Designing a minibinder for Burkholderiales fructose-2,6-bisphosphatase

Target sequence: MAAGDAVLADALHVWRHPKAMGSAGRCIGHTDLPVDRRKAKRVARRIQAFARRQGLARRVWTSDLQRSRAVGRWLARWGWRHTVLRDLRESDFGGWDGQLWADIPVAEIDAWARDLTHTRPGGGESVAMLLQRVTRIRQALPPQALVVSHGGWMSAARWLDGQGEPGAASEAPAASAGPQAAHWPPAPRHGQRWSLRGDGEV

Starting binder sequence: MSKKEKENKEKKDEIIEEARKEMNEIFGKNPILGYYIFDEFVDEIDELDDIDDEKVNKLKEEFLEKLEKYLKRKKK

Co-folded model of the target and the binder:
Amino acid sequence: MAAGDAVLADALHVWRHPKAMGSAGRCIGHTDLPVDRRKAKRVARRIQAFARRQGLARRVWTSDLQRSRAVGRWLARWGWRHTVLRDLRESDFGGWDGQLWADIPVAEIDAWARDLTHTRPGGGESVAMLLQRVTRIRQALPPQALVVSHGGWMSAARWLDGQGEPGAASEAPAASAGPQAAHWPPAPRHGQRWSLRGDGEV
Amino acid sequence: MSKKEKENKEKKDEIIEEARKEMNEIFGKNPILGYYIFDEFVDEIDELDDIDDEKVNKLKEEFLEKLEKYLKRKKK
């Protein structure tokens, strides 16, 4: 289905990694949890099938975290070119990393929601910092790149796409204003693909 | 994908979309804490081998209970 968005010439095709082992209920940023080999294989098969259907090159970019990289390693075993990029990582959650969400004080989470753009969750990476990183890496990826990344990264990329969508300008904050919790896109499901806008040359 | 696998996927998608709408009605457009609760619910539904009304209802009850606890904490 042609959606009439940036999916055509300069799109990036990004999958959220499979769920990591031991991640249930936890805030996982840079904590490098392993992933079930079968779950990683399943995502790799989806990527391969998608690339075949779209006539795309057999090349994948992943973060260096196991839950992402494991998908790329399956594809590499099948002859794909696999490139690992640190800038595809999930947000750095600092001291929150690895904790159960339920154990993080509600006041700290509420403070983050009140100033989503500048608050550094756990002392880690603010959304502003994440957006800068996403912008930078999107410029480095070629059009139609096949990418395995993380929930926060994908939400940030979708937010950036929303800045240019029809109707968003009437409700969007000023160009210099950062994202607010009310407009932050929810993450995709594990293993789900979003086709997002890229900045690569055609 | 078999016919049964396709039907299960469609049922899971419907359950998840309904839960997303319910969460959004509760939290409006300020859902940060709700999203981790929702993300866990989605994972639990997605990992079911077969759709079973009792299992789904139990997961929905747990999901709503966690949201209710969050709302009580937020009001304090």

The target is a fructose-2,6-bisphosphatase from Burkholderiales, possibly a single domain of it. The 76-residue binder meets it mainly through helix 2. One end of that helix lies against nonpolar target residues, including W101, I109, W112 and W184, while the other faces the target's basic R16, K19, K39 and R189. Nothing here is measured: every structure is modelled, and every effect on binding is a computed judgment of the modelled interface.

Mutations are always in the binder. Each variant is compared with the parent, the best design so far.

1. Q: Binder L33 packs against target I109, while E40 pairs with target K19, touches A24 and hydrogen-bonds to the G25 backbone. What do L33Q and E40Y do? A: They are predicted to diminish binding. Q33 hydrogen-bonds to target D110 and touches A113, but Y40 keeps only the A24 contact. Binder D43 also loses its salt bridge to target K19, so leaving that lysine unpaired is a likely cost.

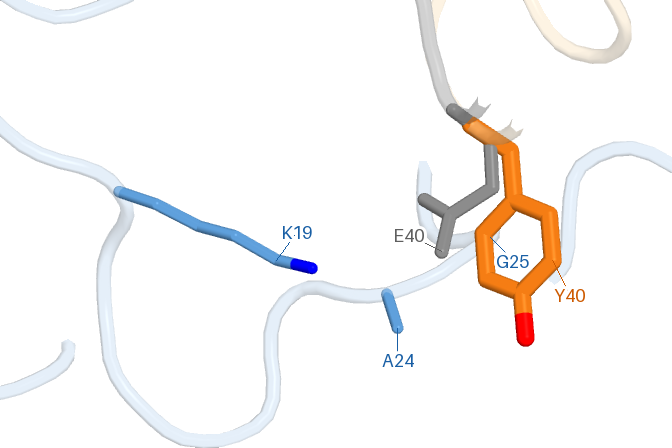
E40Y beside target K19, A24 and G25, with the old side chain gray, the new one orange and target residues blue. Here and below, any dashes link polar atoms that lie close in one sampled model; the description keeps to bonds found in a majority of the models.

2. Q: Binder D13 and D46 both form salt bridges with target R189; R20 and K74 only graze target P186 and D110, respectively. How does D13A, R20H, D46N and K74L fare? A: Predicted binding diminishes. A13 has no lasting contact, and the other new residues only brush the target. Removing both acids from target R189 is the most plausible cause.

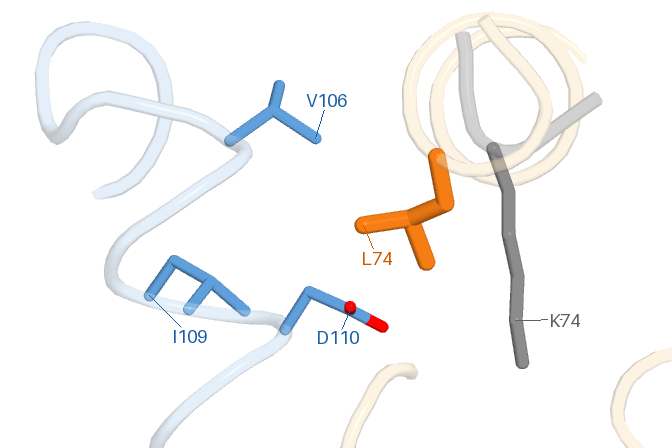
K74L near target V106, I109 and D110.

3. Q: Binder D13 pairs with target R189, Y36 rests on target W101, and E47 pairs with target K39. What follows from D13Y, Y36M and E47Q? A: The variant is expected to diminish binding. M36 still meets target W101, but neither Y13 nor Q47 can form a salt bridge, which probably explains the decline.

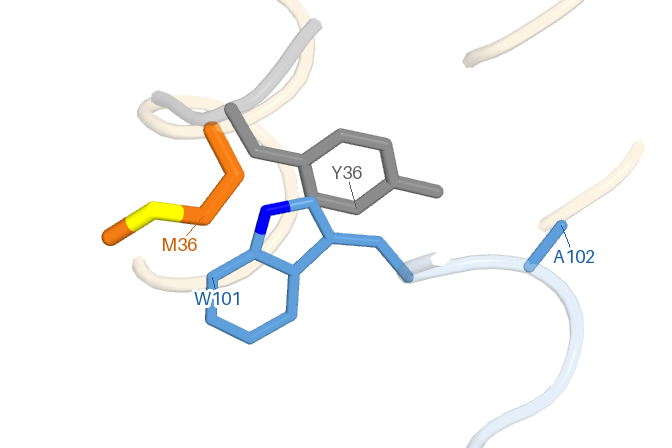
Y36M with target W101 and A102.

4. Q: Binder M23 and E65 have no steady hold on the target, while E40 engages target K19, A24 and G25. What about M23L, E40D and E65K? A: These are predicted to boost binding, and the variant becomes the parent. D40 keeps all three contacts, and L23 and K65 make none. Packing shifts elsewhere, with binder Y35 gaining target W101 and losing P186. The shorter acid may seat the helix better, but the contacts do not clearly explain the gain.

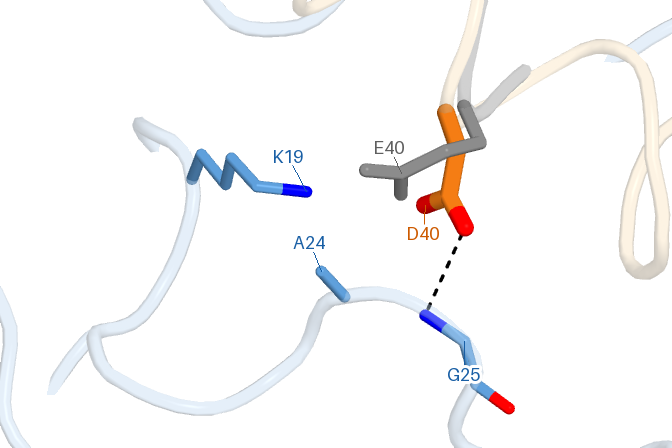
E40D with target K19, A24 and G25.

5. Q: Binder D13 and D46 pair with target R189, K29 packs against target A182, and E47 pairs with target K39. What is the effect of D13E, K29P, D46L and E47Y? A: Predicted binding diminishes sharply. E13 keeps its salt bridge, while P29 scarcely reaches target A182. L46 and Y47 lie against their old partners without balancing their charge, suggesting that packing is a poor substitute here.

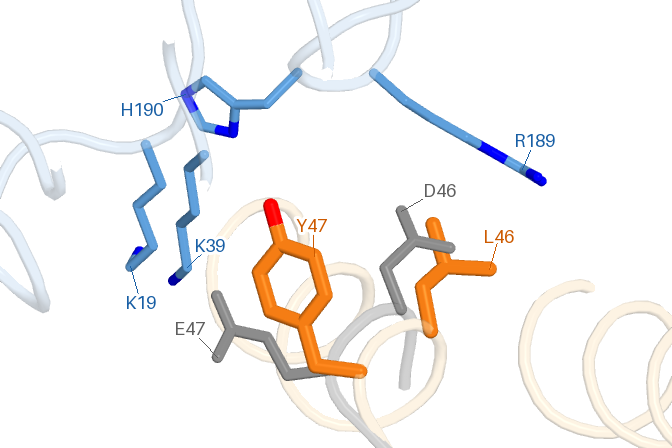
E47Y and D46L among target K19, K39, R189 and H190.

6. Q: Binder Y36 packs against target W101 and I109, and D39 forms a salt bridge with target R16. How do Y36V and D39L compare? A: They are predicted to diminish binding greatly. V36 keeps only target W101, and L39 finds no stable partner. The lost salt bridge may matter, as may placing a branched valine, which helices disfavor, in the main contact helix.

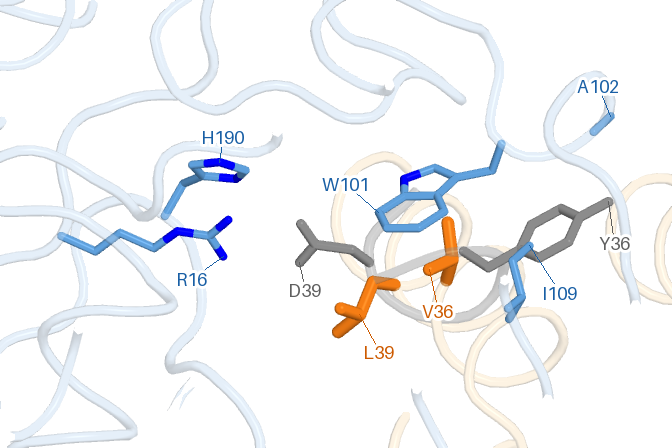
Y36V and D39L near target R16, W101 and I109.

7. Q: Binder I32 packs against target I109, W112 and A113, Y35 against target W101 and W112, and R73 hydrogen-bonds to the target backbone at A102 and I104. What do I32A, Y35M and R73Q do? A: Modelled binding is greatly diminished. A32 only skims the surface, M35 touches target W112 and A113 but not W101, and Q73 loses both hydrogen bonds. Three anchors weaken at once, so their shares cannot be separated.

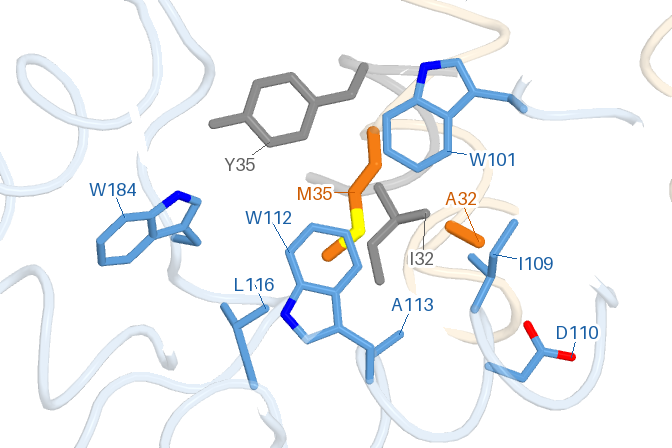
Y35M and I32A near target W101, I109, W112 and A113.

8. Q: Binder D13 pairs with target R189, R20 grazes target P186, N30 has no steady contact, and Y36 meets target W101 and I109. What comes of D13E, R20H, N30H and Y36W? A: The combination is predicted to diminish binding. E13 keeps the salt bridge, and both histidines touch only lightly. W36 lies against target G25 and W101, while binder Y35 loses W101. The larger ring may disturb neighboring packing.

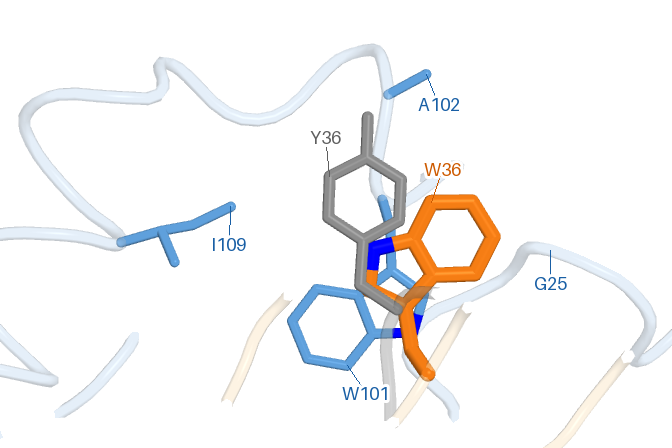
Y36W with target G25, W101, A102 and I109.

9. Q: Binder D40 and D43 pair with target K19, D43 also hydrogen-bonds to target H190, and E47 pairs with target K39. What happens with D40Y, D43E and E47R? A: Predicted binding diminishes drastically. The binder has no reliable placement, so new contacts cannot be read. Removing one acid and reversing another's charge plausibly spoils the match to this basic surface.

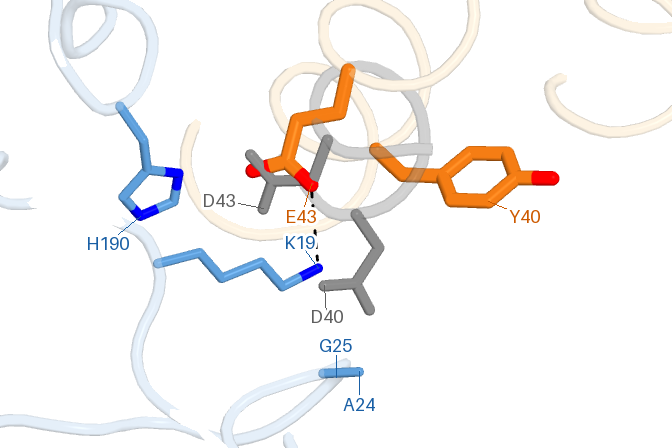
D43E and D40Y near target K19, A24, G25 and H190.

10. Q: Binder K29 packs against target A182, and Y36 against target W101 and I109. How do K29D and Y36H fare? A: This pair is predicted to boost binding, and both carry forward. D29 barely reaches the target, and H36 keeps W101. Binder I32 gives up target I109 but gains L116, A181 and W184, while binder P31 loses packing. The resettling of I32 may help, though neither mutation can be credited alone.

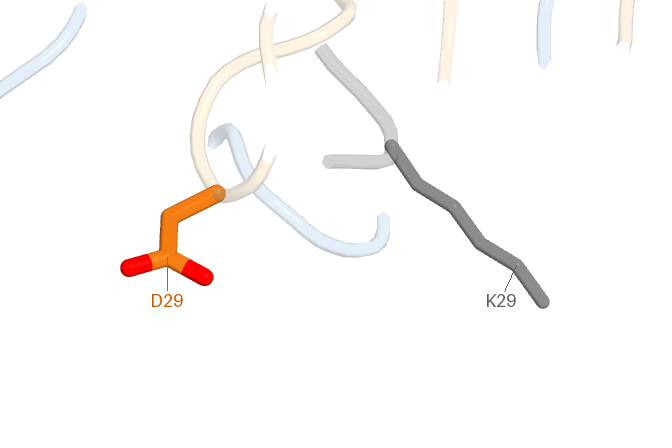
K29D, with the old binder laid onto the new pose and no target residue close enough to draw.

11. Q: Binder P31 grazes target A181 and A182, L33 touches target A113, and K75 and K76 make no steady contact. What do P31K, L33W, K75N and K76Q do? A: A boost in binding is predicted, and all four enter the parent. K31 packs against target E165 and hydrogen-bonds to the P166 and A182 backbones. W33 spreads across target V106, I109 and D110. As N75 and Q76 stay uninvolved, these added contacts are the likelier source.

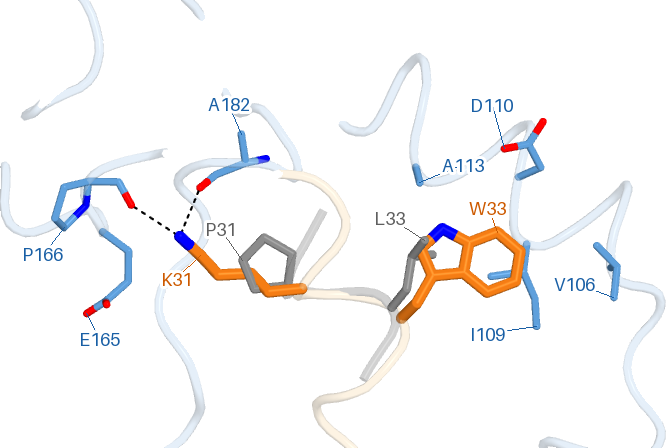
L33W and P31K with target V106, I109, D110, E165, P166 and A182.

12. Q: Binder R20 now pairs with target E165, and E47 with target K39. I32 packs against target W112, L116, A181 and W184, while Y35 covers target W184 to P186 and hydrogen-bonds to the W184 backbone. What about R20A, I32V, Y35F and E47R? A: They are predicted to diminish binding severely. Both salt bridges vanish, V32 touches only target A113 and A181, and F35 keeps its packing but lacks the hydroxyl for hydrogen bonding. Any of these losses could contribute.

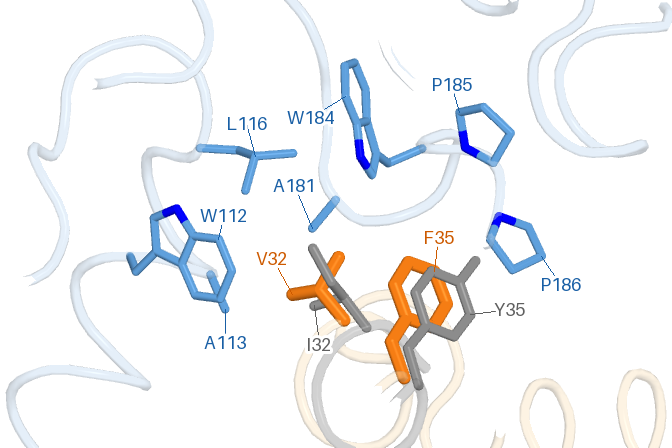
I32V and Y35F near target W112, L116, A181, W184 and P186.

13. Q: Binder K31 engages target E165, P166 and A182, D43 engages target K19 and H190, D52 has no steady contact, and Y70 brushes target W101 and I109. What follows from K31P, D43S, D52E and Y70E? A: Predicted binding is essentially unchanged, and the parent stays. P31 loses the lysine's contacts, while E52 and E70 add little. S43 drops the salt bridge but still packs against target K19 and hydrogen-bonds to H190. The lysine at 31 and the charge at 43 thus seem dispensable, hinting that W33 mattered more in variant 11.

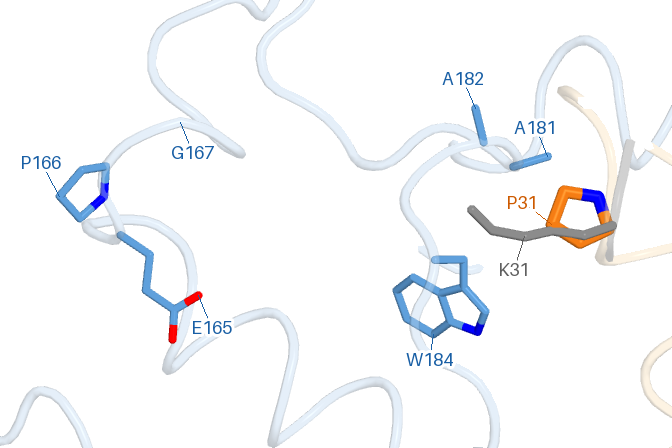
K31P near target E165, P166, A181 and A182.

14. Q: Binder R20 forms a salt bridge with target E165, and D50 has no lasting contact. What do R20L and D50E do? A: Binding is predicted to stay about level, so neither is kept. L20 packs against target P186, and E50 makes no steady contact. Either the salt bridge is worth little or the new packing offsets its loss.

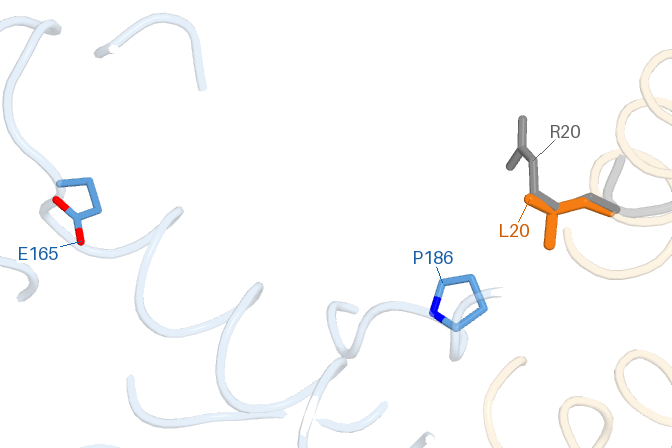
R20L with target E165 and P186.

15. Q: Binder H36 rests on target W101, and E47 pairs with target K39. How do H36R and E47A compare? A: Expected binding is sharply diminished. R36 still touches target W101, but A47 has no partner, and binder D29, K31 and W33 each lose a contact. Adding a positive charge and removing a negative one probably suits this largely basic site poorly.

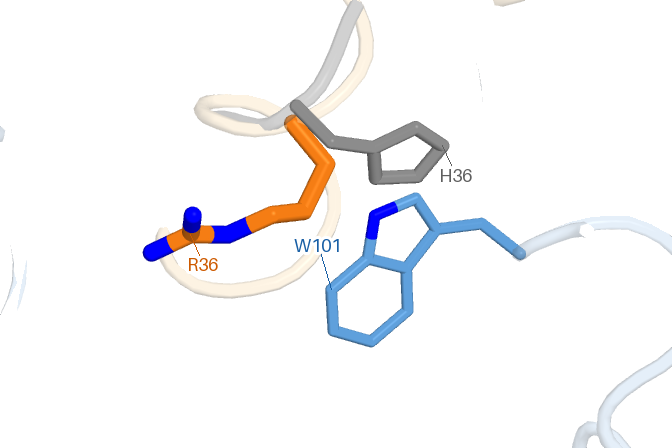
H36R beside target W101.

16. Q: Binder K12 grazes target R189 and D13 pairs with it; W33 covers target V106, I109 and D110, and Y35 covers target W184 to P186. What comes of K12R, D13S, W33V and Y35M? A: The variant is predicted to diminish binding greatly. R12 and S13 only brush target R189, V33 keeps just I109, and M35 just P186. Losing two broad aromatic surfaces along with a salt bridge is the likely reason.

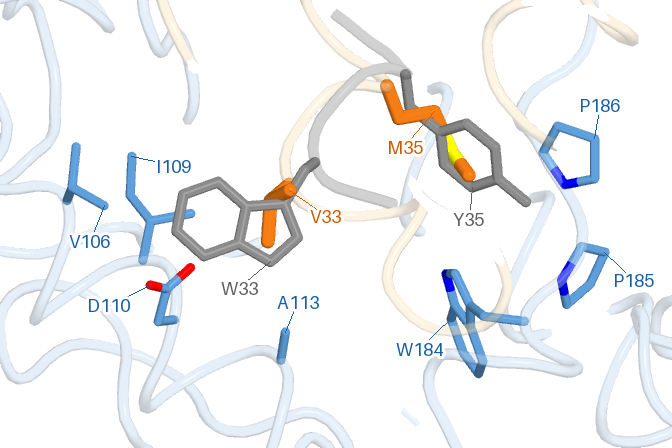
W33V and Y35M near target V106, I109, D110, W184 and P186.

17. Q: Binder D13 pairs with target R189, D29 touches target A182 and hydrogen-bonds to the A168 backbone, K31 engages target E165, P166 and A182, and W33 covers target V106, I109 and D110. What do D13Y, D29V, K31F and W33M do? A: Predicted binding diminishes steeply. Y13 and F31 find no steady partner, V29 barely touches, and M33 keeps only target I109. Binder Y35 also loses target W184. Since variant 13 tolerates losing K31's contacts, the other losses probably weigh more.

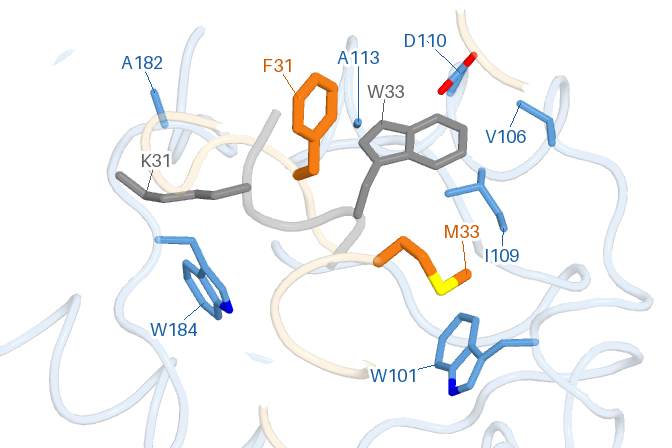
W33M and K31F near target V106, I109, D110, A182 and W184.

The best design is variant 11, which carries M23L, K29D, P31K, L33W, Y36H, E40D, E65K, K75N and K76Q. It is predicted to bind far better than the start, with a confidently modelled interface.

Final binder sequence: MSKKEKENKEKKDEIIEEARKELNEIFGDNKIWGYHIFDDFVDEIDELDDIDDEKVNKLKEEFLKKLEKYLKRKNQ

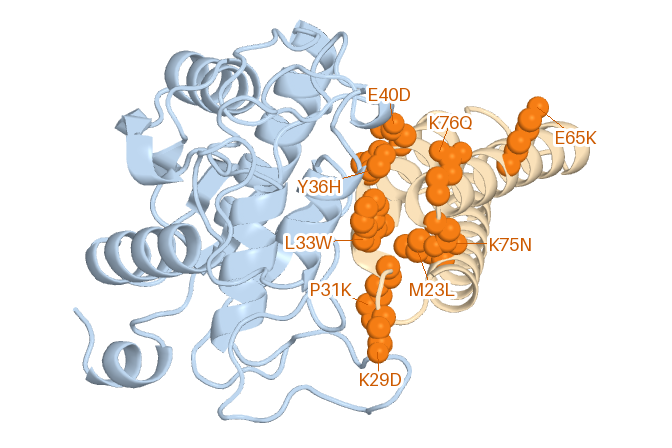
The whole final complex, with the target pale blue, the binder pale orange and side chains that differ from the start as orange spheres.

What does this target want? Because mutations come in groups, each preference is an inference. The predictions favor binder acids facing the basic surface: D13 and D46 for target R189, D39 for R16, D40 for K19 and E47 for K39. Binder position 43 tolerates a serine that still hydrogen-bonds to target H190.

On the nonpolar side, they favor binder I32 against target W112, L116 and W184, a broad W33 across target V106 and I109, Y35 with its hydroxyl at the target W184 backbone, and a compact H36 ring on target W101. Binder D29 and R73 add hydrogen bonds to the target backbone, while positions 20 and 31 allow some choice.

The predictions argue against neutralizing or reversing the acids at binder positions 13, 39, 40, 46 and 47, shrinking the side chains at 32, 33 and 35, and placing tryptophan, valine or arginine at 36.